The target is UPF0250 protein SAMN05660831_01950 from Pseudomonadota.

Target sequence (possibly one domain of the protein): MSEEETAFEFPCTFPLKVMGSHDEAFESEVLALVRDHVGEPGEEAIQRRASRNGRYLSLTVTFTATSKAQLDDLYRALNASDRVLMTL

Starting minibinder sequence: SNEEEFDPEELMELAKKRLSPEVLEEVEKELKKNGGISMKVIKLVLGALGPPSLPEKMKSMSDKELKELFIEMMKVVKESLED

Predicted complex (target, then binder):
């Protein structure tokens, strides 16, 4: 549990940021985990950016977070993934 | 062009804000020892900010791949501060 400098109030709009190798398996796995924990994100809720050389893919998936436990569970699942190189 | 607005020193300062006190102390010690950002510092930051599985994955990554990962990771951090 991270140190809190300002209170989070739920529900809130949460921009999950995840980075991994630039391949479809990474993106598919992340989106499946998001779907399983918070529901299917619409295409408008997903922003993608490849690194300069195309090696890495950054995904920003925006969703409504309903509790700290929900976020903790999602981050735990992402951090356990062999395909995820970074979460924020 | 190579005019992307990233400065390794600036990116390192952003990284420091997200490190635990224990890791920050180690990073600062290494920065002093090397007079700058070394591969050891980059690996410390990546290991601290990434998921628990990242250190093992880093063993199969070249220094070039790790430098690029650090830069891209910190660009995402910077973007999160800009809304």
């Amino acid at each position: 549990m991270s140190e809190e400098e300002t209170a989070f109030e739920f529900p809130c709009t949460f921009p999950l940021k995840v980075m991994g190798s630039h391949d479809e398996a990474f993106e598919s796995e992340v989106l499946a985990l998001v779907r399983d924990h918070v529901g299917e994100p619409g295409e408008e809720a997903i922003q993608r950016r490849a690194s300069r050389n195309g090696r890495y893919l950054s995904l920003t998936v925006t969703f409504t977070a309903t509790s700290k436990a929900q976020l903790d569970d999602l981050y735990r699942a992402l951090n356990a993934s062999d395909r995820v190189l970074m979460t924020l | 062009s190579n005019e992307e607005e990233f400065d390794p020193e600036e990116l390192m300062e952003l990284a420091k804000k997200r490190l635990s006190p224990e890791v920050l102390e180690e990073v600062e010690k290494e920065l002093k020892k090397n007079g700058g950002i070394s591969m050891k510092v980059i690996k410390l930051v990546l290991g601290a900010l990434g998921p628990p599985s990242l250190p093992e994955k880093m063993k199969s990554m070249s220094d070039k791949e790790l430098k690029e990962l650090f830069i891209e990771m910190m660009k995402v951090v910077k973007e999160s501060l800009e809304d």

Every structure and binding effect described here is computed, not measured.

## Variant 1

How does p.Glu79Val affect the favourability of binding? It is predicted to fall sharply. Glu79, in binder helix 5, forms a salt bridge with target Arg49. Valine is short and uncharged, and the variant has no reliable bound structure, which suggests that this charge pair helps position the helix. The starting design remains the baseline.

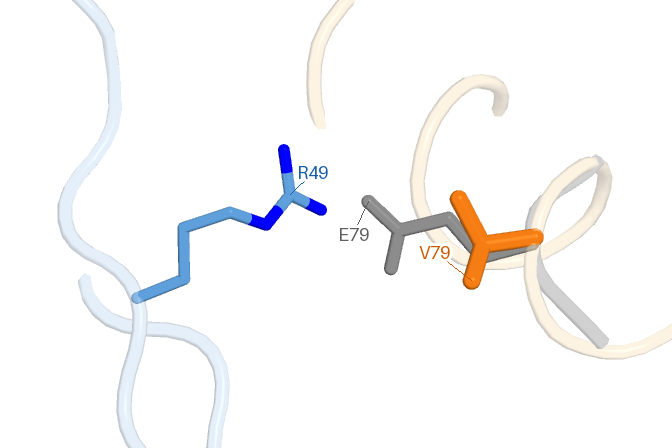
p.Glu79Val is overlaid on the baseline pose, with the old side chain gray, the new one orange and target Arg49 blue. Only one of the repeated predictions is pictured each time, with dashes for its possible hydrogen bonds; the description keeps to bonds found in a majority of the models.

## Variant 2

How would you characterise the outcome of p.Met61Tyr? Predicted binding is essentially unchanged. Met61 lies in a binder loop and only grazes target Tyr56. Tyrosine also brushes target Leu85, but the ring apparently adds little useful packing. Met61 stays.

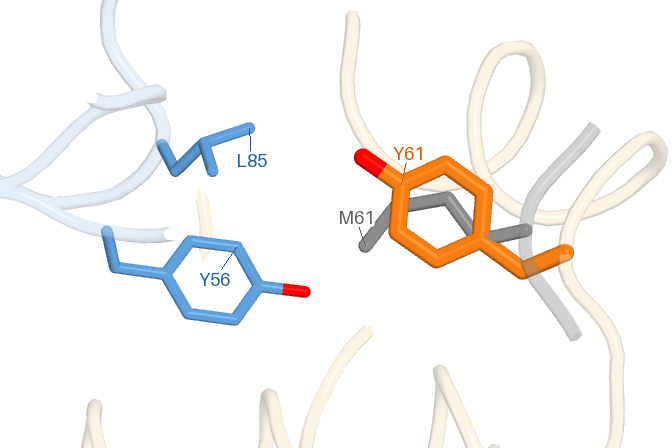
p.Met61Tyr is shown with target Tyr56 and Leu85.

## Variant 3

Is the p.Glu68Ala variant a stronger binder? No, it is predicted to be much weaker. From binder helix 5, Glu68 hydrogen-bonds to target Asn53 and forms a salt bridge with target Arg55. Alanine can do neither, and the binder can no longer be placed with confidence, probably because it loses its hold on this target loop. Glu68 stays.

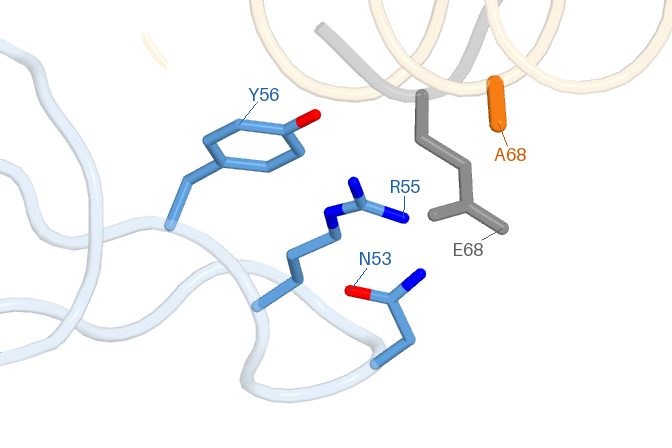
p.Glu68Ala is shown with target Asn53, Arg55 and Tyr56.

## Variant 4

Gain, loss or no change from p.Arg18Glu? A large predicted loss. Arg18, in binder helix 1, makes only glancing contact with target Leu88, yet reversing its charge leaves no dependable model of the complex. That slight contact does not explain the result. The substitution is dropped.

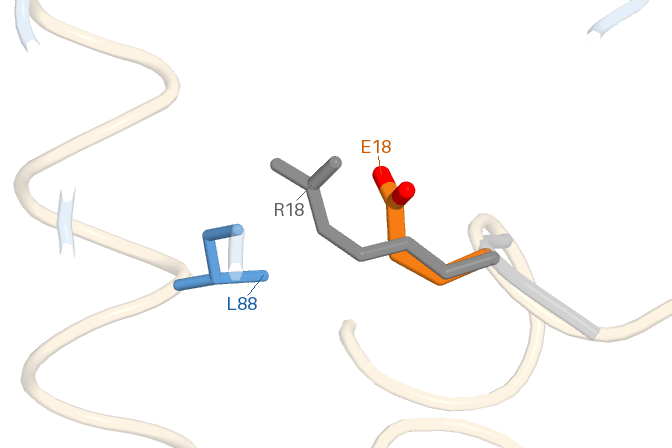
p.Arg18Glu is overlaid on the baseline pose beside target Leu88.

## Variant 5

Is binding lost with p.Glu72Gln? Yes, predicted binding declines steeply. Glu72, in binder helix 5, rests against target Met19 and Ser51 and pairs with target Arg49. With glutamine, no convincing bound arrangement emerges. The amide has a similar shape, but it may give up the salt bridge without offering anything in return. Glu72 stays.

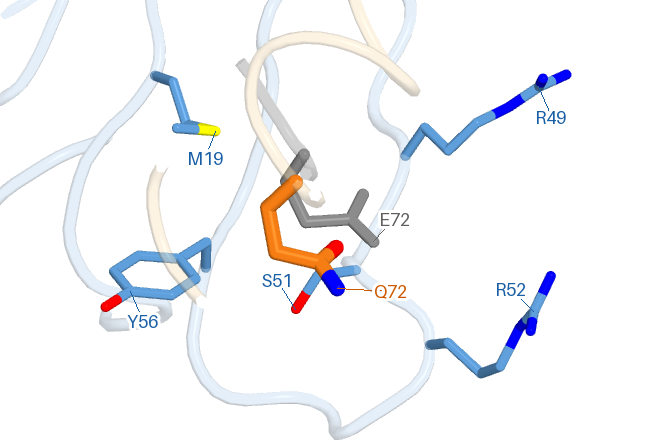
p.Glu72Gln is shown with target Met19, Arg49, Ser51, Arg52 and Tyr56.

## Variant 6

What is your verdict on p.Ser53Lys: a help, a hindrance or neither? A help to predicted binding. Ser53, in binder helix 4, only skims target Asn79, Ser81 and Val84. Lysine reaches farther, forming a salt bridge with target Asp82, lying against target Ala80 and hydrogen-bonding to its backbone. Binder Pro51 also gains contact with target Met86. A long, positive side chain seems to suit this acidic spot, and the variant becomes the baseline.

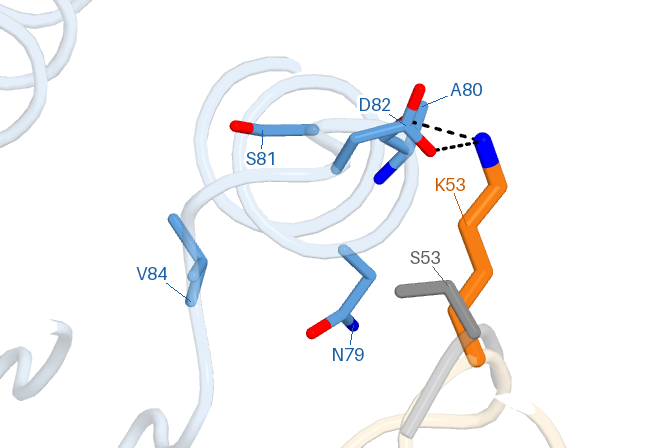
p.Ser53Lys is shown with target Asn79, Ala80, Ser81, Asp82 and Val84.

## Variant 7

What does p.Leu54Trp do to the favourability of binding? It goes far down in the prediction. Leu54, in binder helix 4, lightly contacts target Leu85, whereas the tryptophan variant has no trustworthy placement on the target. The bulky ring may crowd the interface or disturb the binder's own packing, though the contacts cannot settle this. Leu54 stays.

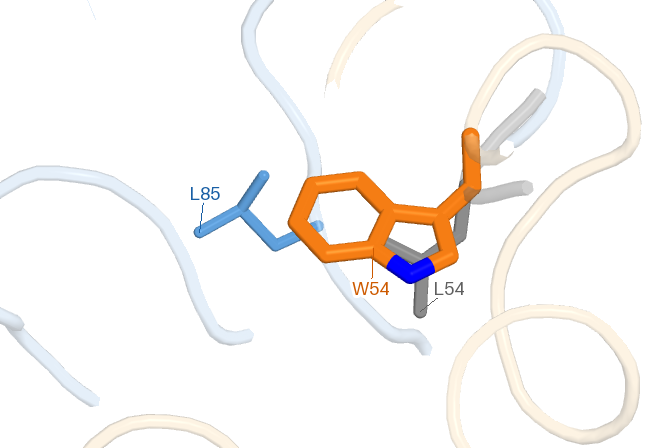
p.Leu54Trp is shown with target Leu85.

## Variant 8

How would you describe the outcome of p.Pro51Thr? Predicted binding improves. Pro51 sits in a binder loop against target Asn79, Leu85 and Met86. Threonine keeps these contacts, adds packing and a hydrogen bond to the backbone at target Val84, and makes a backbone-to-backbone hydrogen bond with target Leu85. Proline lacks a backbone NH, so replacing it plausibly helps the loop pair with the target strand. This apparently outweighs the loss of binder Lys57's hydrogen bonds to the target backbone at Ser81 and Val84. Thr51 joins Lys53 in the baseline.

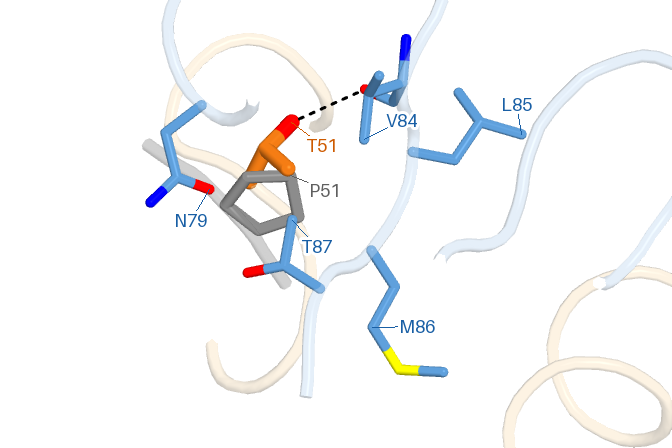
p.Pro51Thr is shown with target Asn79, Val84, Leu85, Met86 and Thr87.

## Variant 9

Does p.Asp83Tyr make a stronger binder? No, it is expected to bind about as well. Asp83, the binder's last residue, forms a salt bridge with target Lys17, while tyrosine finds no consistent partner. A charge pair at a potentially mobile chain end may be worth little. Asp83 stays.

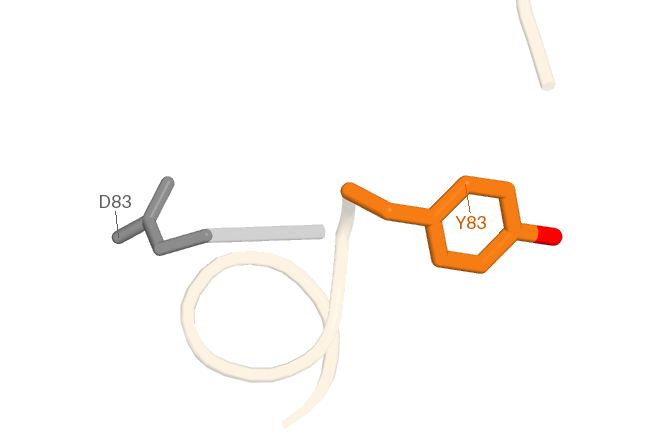
p.Asp83Tyr is shown with the baseline overlaid on the new pose and no target residue close enough to draw.

## Variant 10

Gain, loss or no change from p.Lys53Arg? No appreciable change is predicted. Both side chains extend from binder helix 4 to contact target Asp82 and form a salt bridge with it. Arginine also hydrogen-bonds to the backbone of target Ala80, but the shared charge and reach seem to matter most. Lys53 stays.

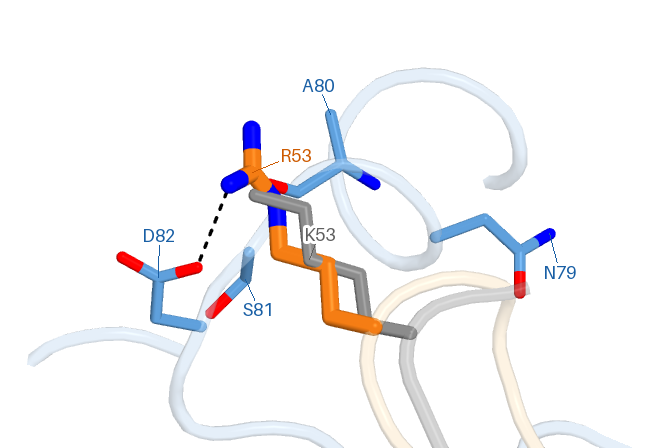
p.Lys53Arg is shown with target Asn79, Ala80, Ser81 and Asp82.

## Variant 11

Is binding lost with p.Gly50Met? Yes, computed binding declines. At this binder loop position, glycine and methionine alike only brush target Leu85. Nearby, binder Lys53 shifts its packing from target Asp82 to Ala80, and binder Leu54 settles against target Asp82 and Leu85. Glycine may permit a loop shape that methionine disfavours, although the contacts give no clear cause. Gly50 stays.

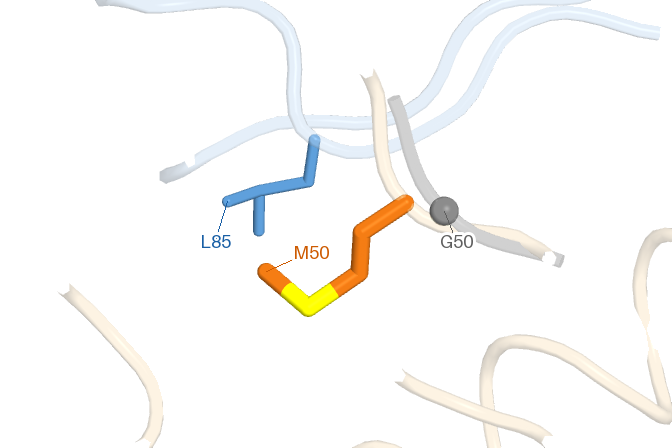
p.Gly50Met is shown with target Leu85.

## Variant 12

Is p.Glu65Gln a help, a hindrance or neither? Neither, according to the prediction. Glu65, in binder helix 5, forms a salt bridge with target Arg55; glutamine loses it and merely grazes target Tyr56. The bridge may be dispensable because binder Glu68 also pairs with that arginine. The baseline is unchanged.

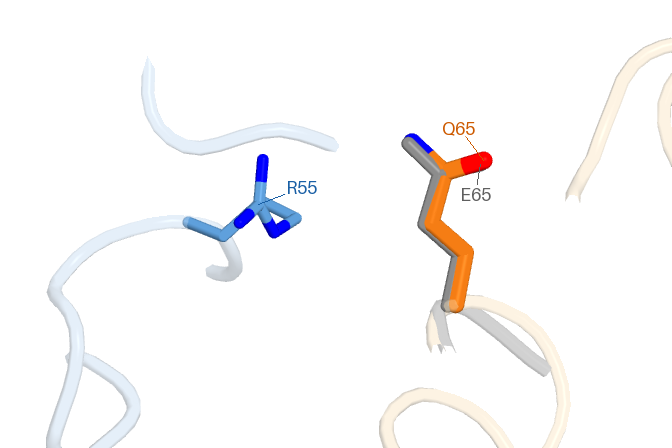
p.Glu65Gln is shown with target Arg55.

## Variant 13

How is the favourability of binding affected by p.Val76Thr? It is predicted to rise. Val76, in binder helix 5, lies against target Lys17 and Met86. Threonine keeps both contacts, adds target Met19 and Leu88, and hydrogen-bonds to target Arg49 and Ser58. Along the helix, binder Glu65 and Glu68 gain hydrogen bonds to target Tyr56 and Ser51, respectively. Swapping a methyl for a hydroxyl preserves the branched shape, which probably suits a site where polar groups border nonpolar ones. Thr76 enters the baseline.

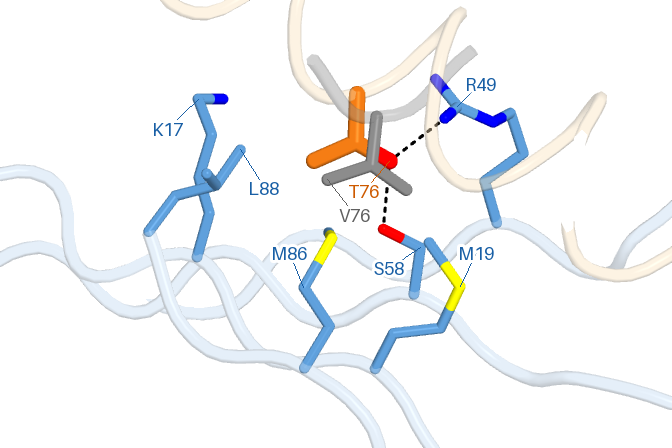
p.Val76Thr is shown with target Lys17, Met19, Arg49, Ser58, Met86 and Leu88.

## Variant 14

How would you characterise the outcome of p.Glu72Leu? Modelled binding is about the same. In binder helix 5, leucine loses glutamate's salt bridge with target Arg49 but keeps contact with target Met19 and Ser51, and adds packing against target Arg49, Tyr56, Leu57 and Ser58. Binder Thr76 loses its hydrogen bond to that arginine. Broader nonpolar contact may repay the lost charge in a way glutamine cannot, although the two are tested on different baselines. Glu72 stays.

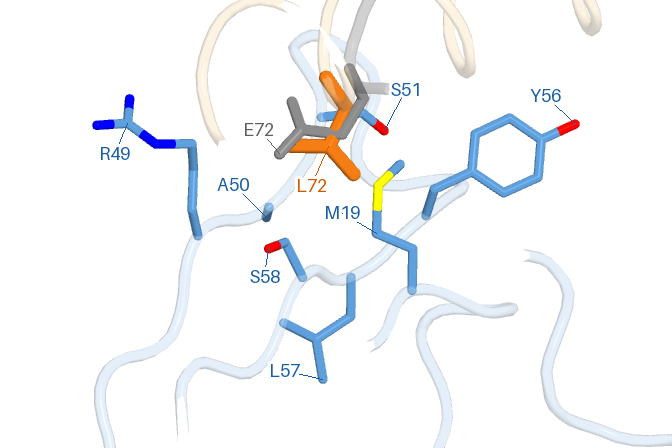
p.Glu72Leu is shown with target Met19, Arg49, Ser51, Tyr56, Leu57 and Ser58.

## Variant 15

Is the p.Glu68Tyr variant a stronger binder? No, it is predicted to be weaker. In this baseline, Glu68 of binder helix 5 hydrogen-bonds to target Ser51, Asn53 and the backbone from Asn53 to Arg55, and forms a salt bridge with Arg55. Tyrosine keeps the packing and bonds to target Asn53 and the Arg52 backbone, but loses the bridge and the other hydrogen bonds. Together with the alanine result, this suggests the loop prefers a carboxylate. Glu68 stays.

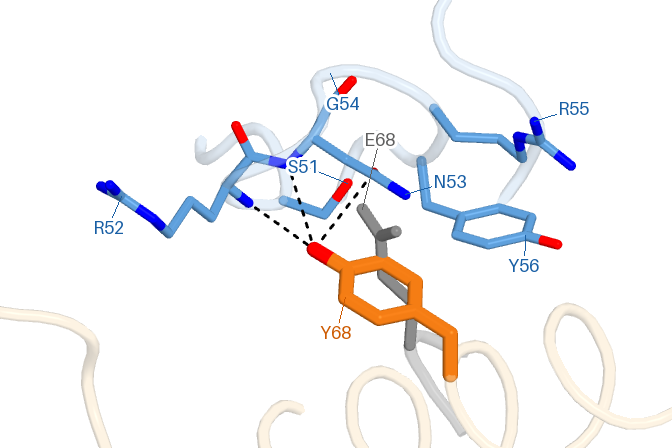
p.Glu68Tyr is shown with target residues Ser51 through Tyr56.

## Variant 16

Gain, loss or no change from p.Asp83Gln? Essentially no change in predicted binding. The binder's terminal salt bridge with target Lys17 disappears, and glutamine makes no lasting contact in its place. As with tyrosine, the bridge appears expendable. The baseline stands.

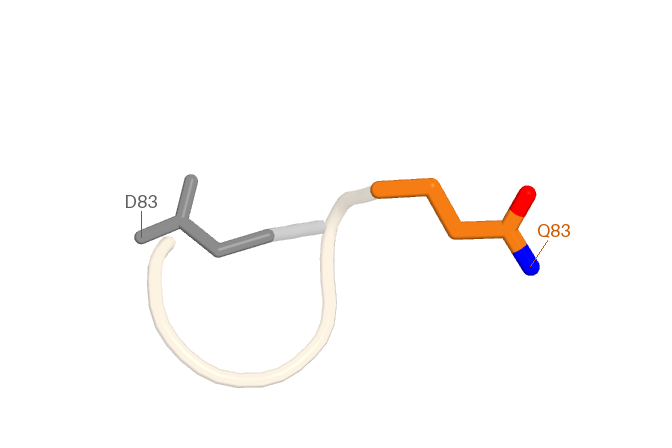
p.Asp83Gln is shown with the baseline overlaid on the new pose and no target residue near enough to draw.

## Variant 17

Is binding lost with p.Lys64Asp? No, it is predicted to be preserved. Lys64, in binder helix 5, puts a positive charge near target Arg55. Aspartate removes that possible repulsion but scarcely reaches the arginine, so the position may be too peripheral to matter. Lys64 stays.

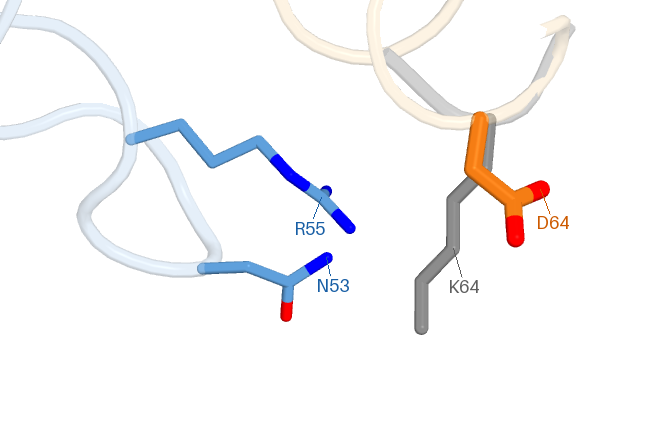
p.Lys64Asp is shown with target Asn53 and Arg55.

## The resulting design

The best design is p.Pro51Thr/p.Ser53Lys/p.Val76Thr, which is predicted to bind far better than the starting minibinder and has a confidently modelled interface.

Final sequence: SNEEEFDPEELMELAKKRLSPEVLEEVEKELKKNGGISMKVIKLVLGALGTPKLPEKMKSMSDKELKELFIEMMKTVKESLED

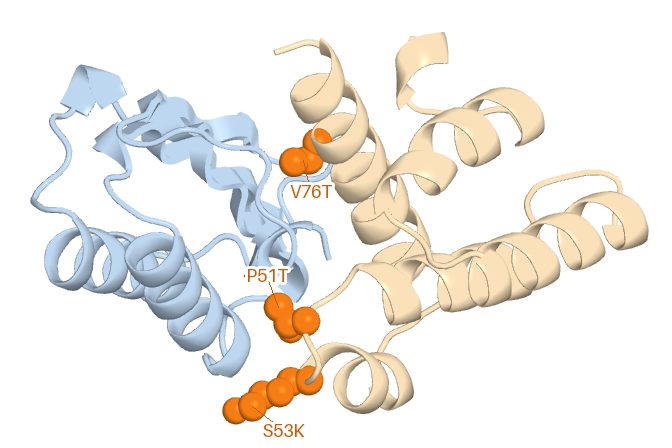
The final complex shows the target in pale blue and the binder in pale orange, with the p.Pro51Thr/p.Ser53Lys/p.Val76Thr side chains as orange spheres.

## What this target wants

The predictions favour an interface carried by binder helix 5. Glutamate at position 68 holds the target loop around Asn53 and Arg55, glutamate at 79 pairs with target Arg49, and threonine at 76 combines packing with hydrogen bonding. Position 72 accepts glutamate's charge or leucine's broader packing. Binder Leu69, Met73 and Val77, which are not varied, cover the nonpolar patch of target Met19, Leu85, Met86 and Leu88.

Beside this helix, the predictions favour threonine at binder position 51 to bond with the target backbone, and a long, positive side chain at 53 to meet target Asp82. Binder positions 61, 64, 65 and 83 tolerate the substitutions tried. The predictions argue against alanine or tyrosine at binder position 68, glutamine at 72, valine at 79, added bulk at Gly50 or Leu54, and charge reversal at Arg18.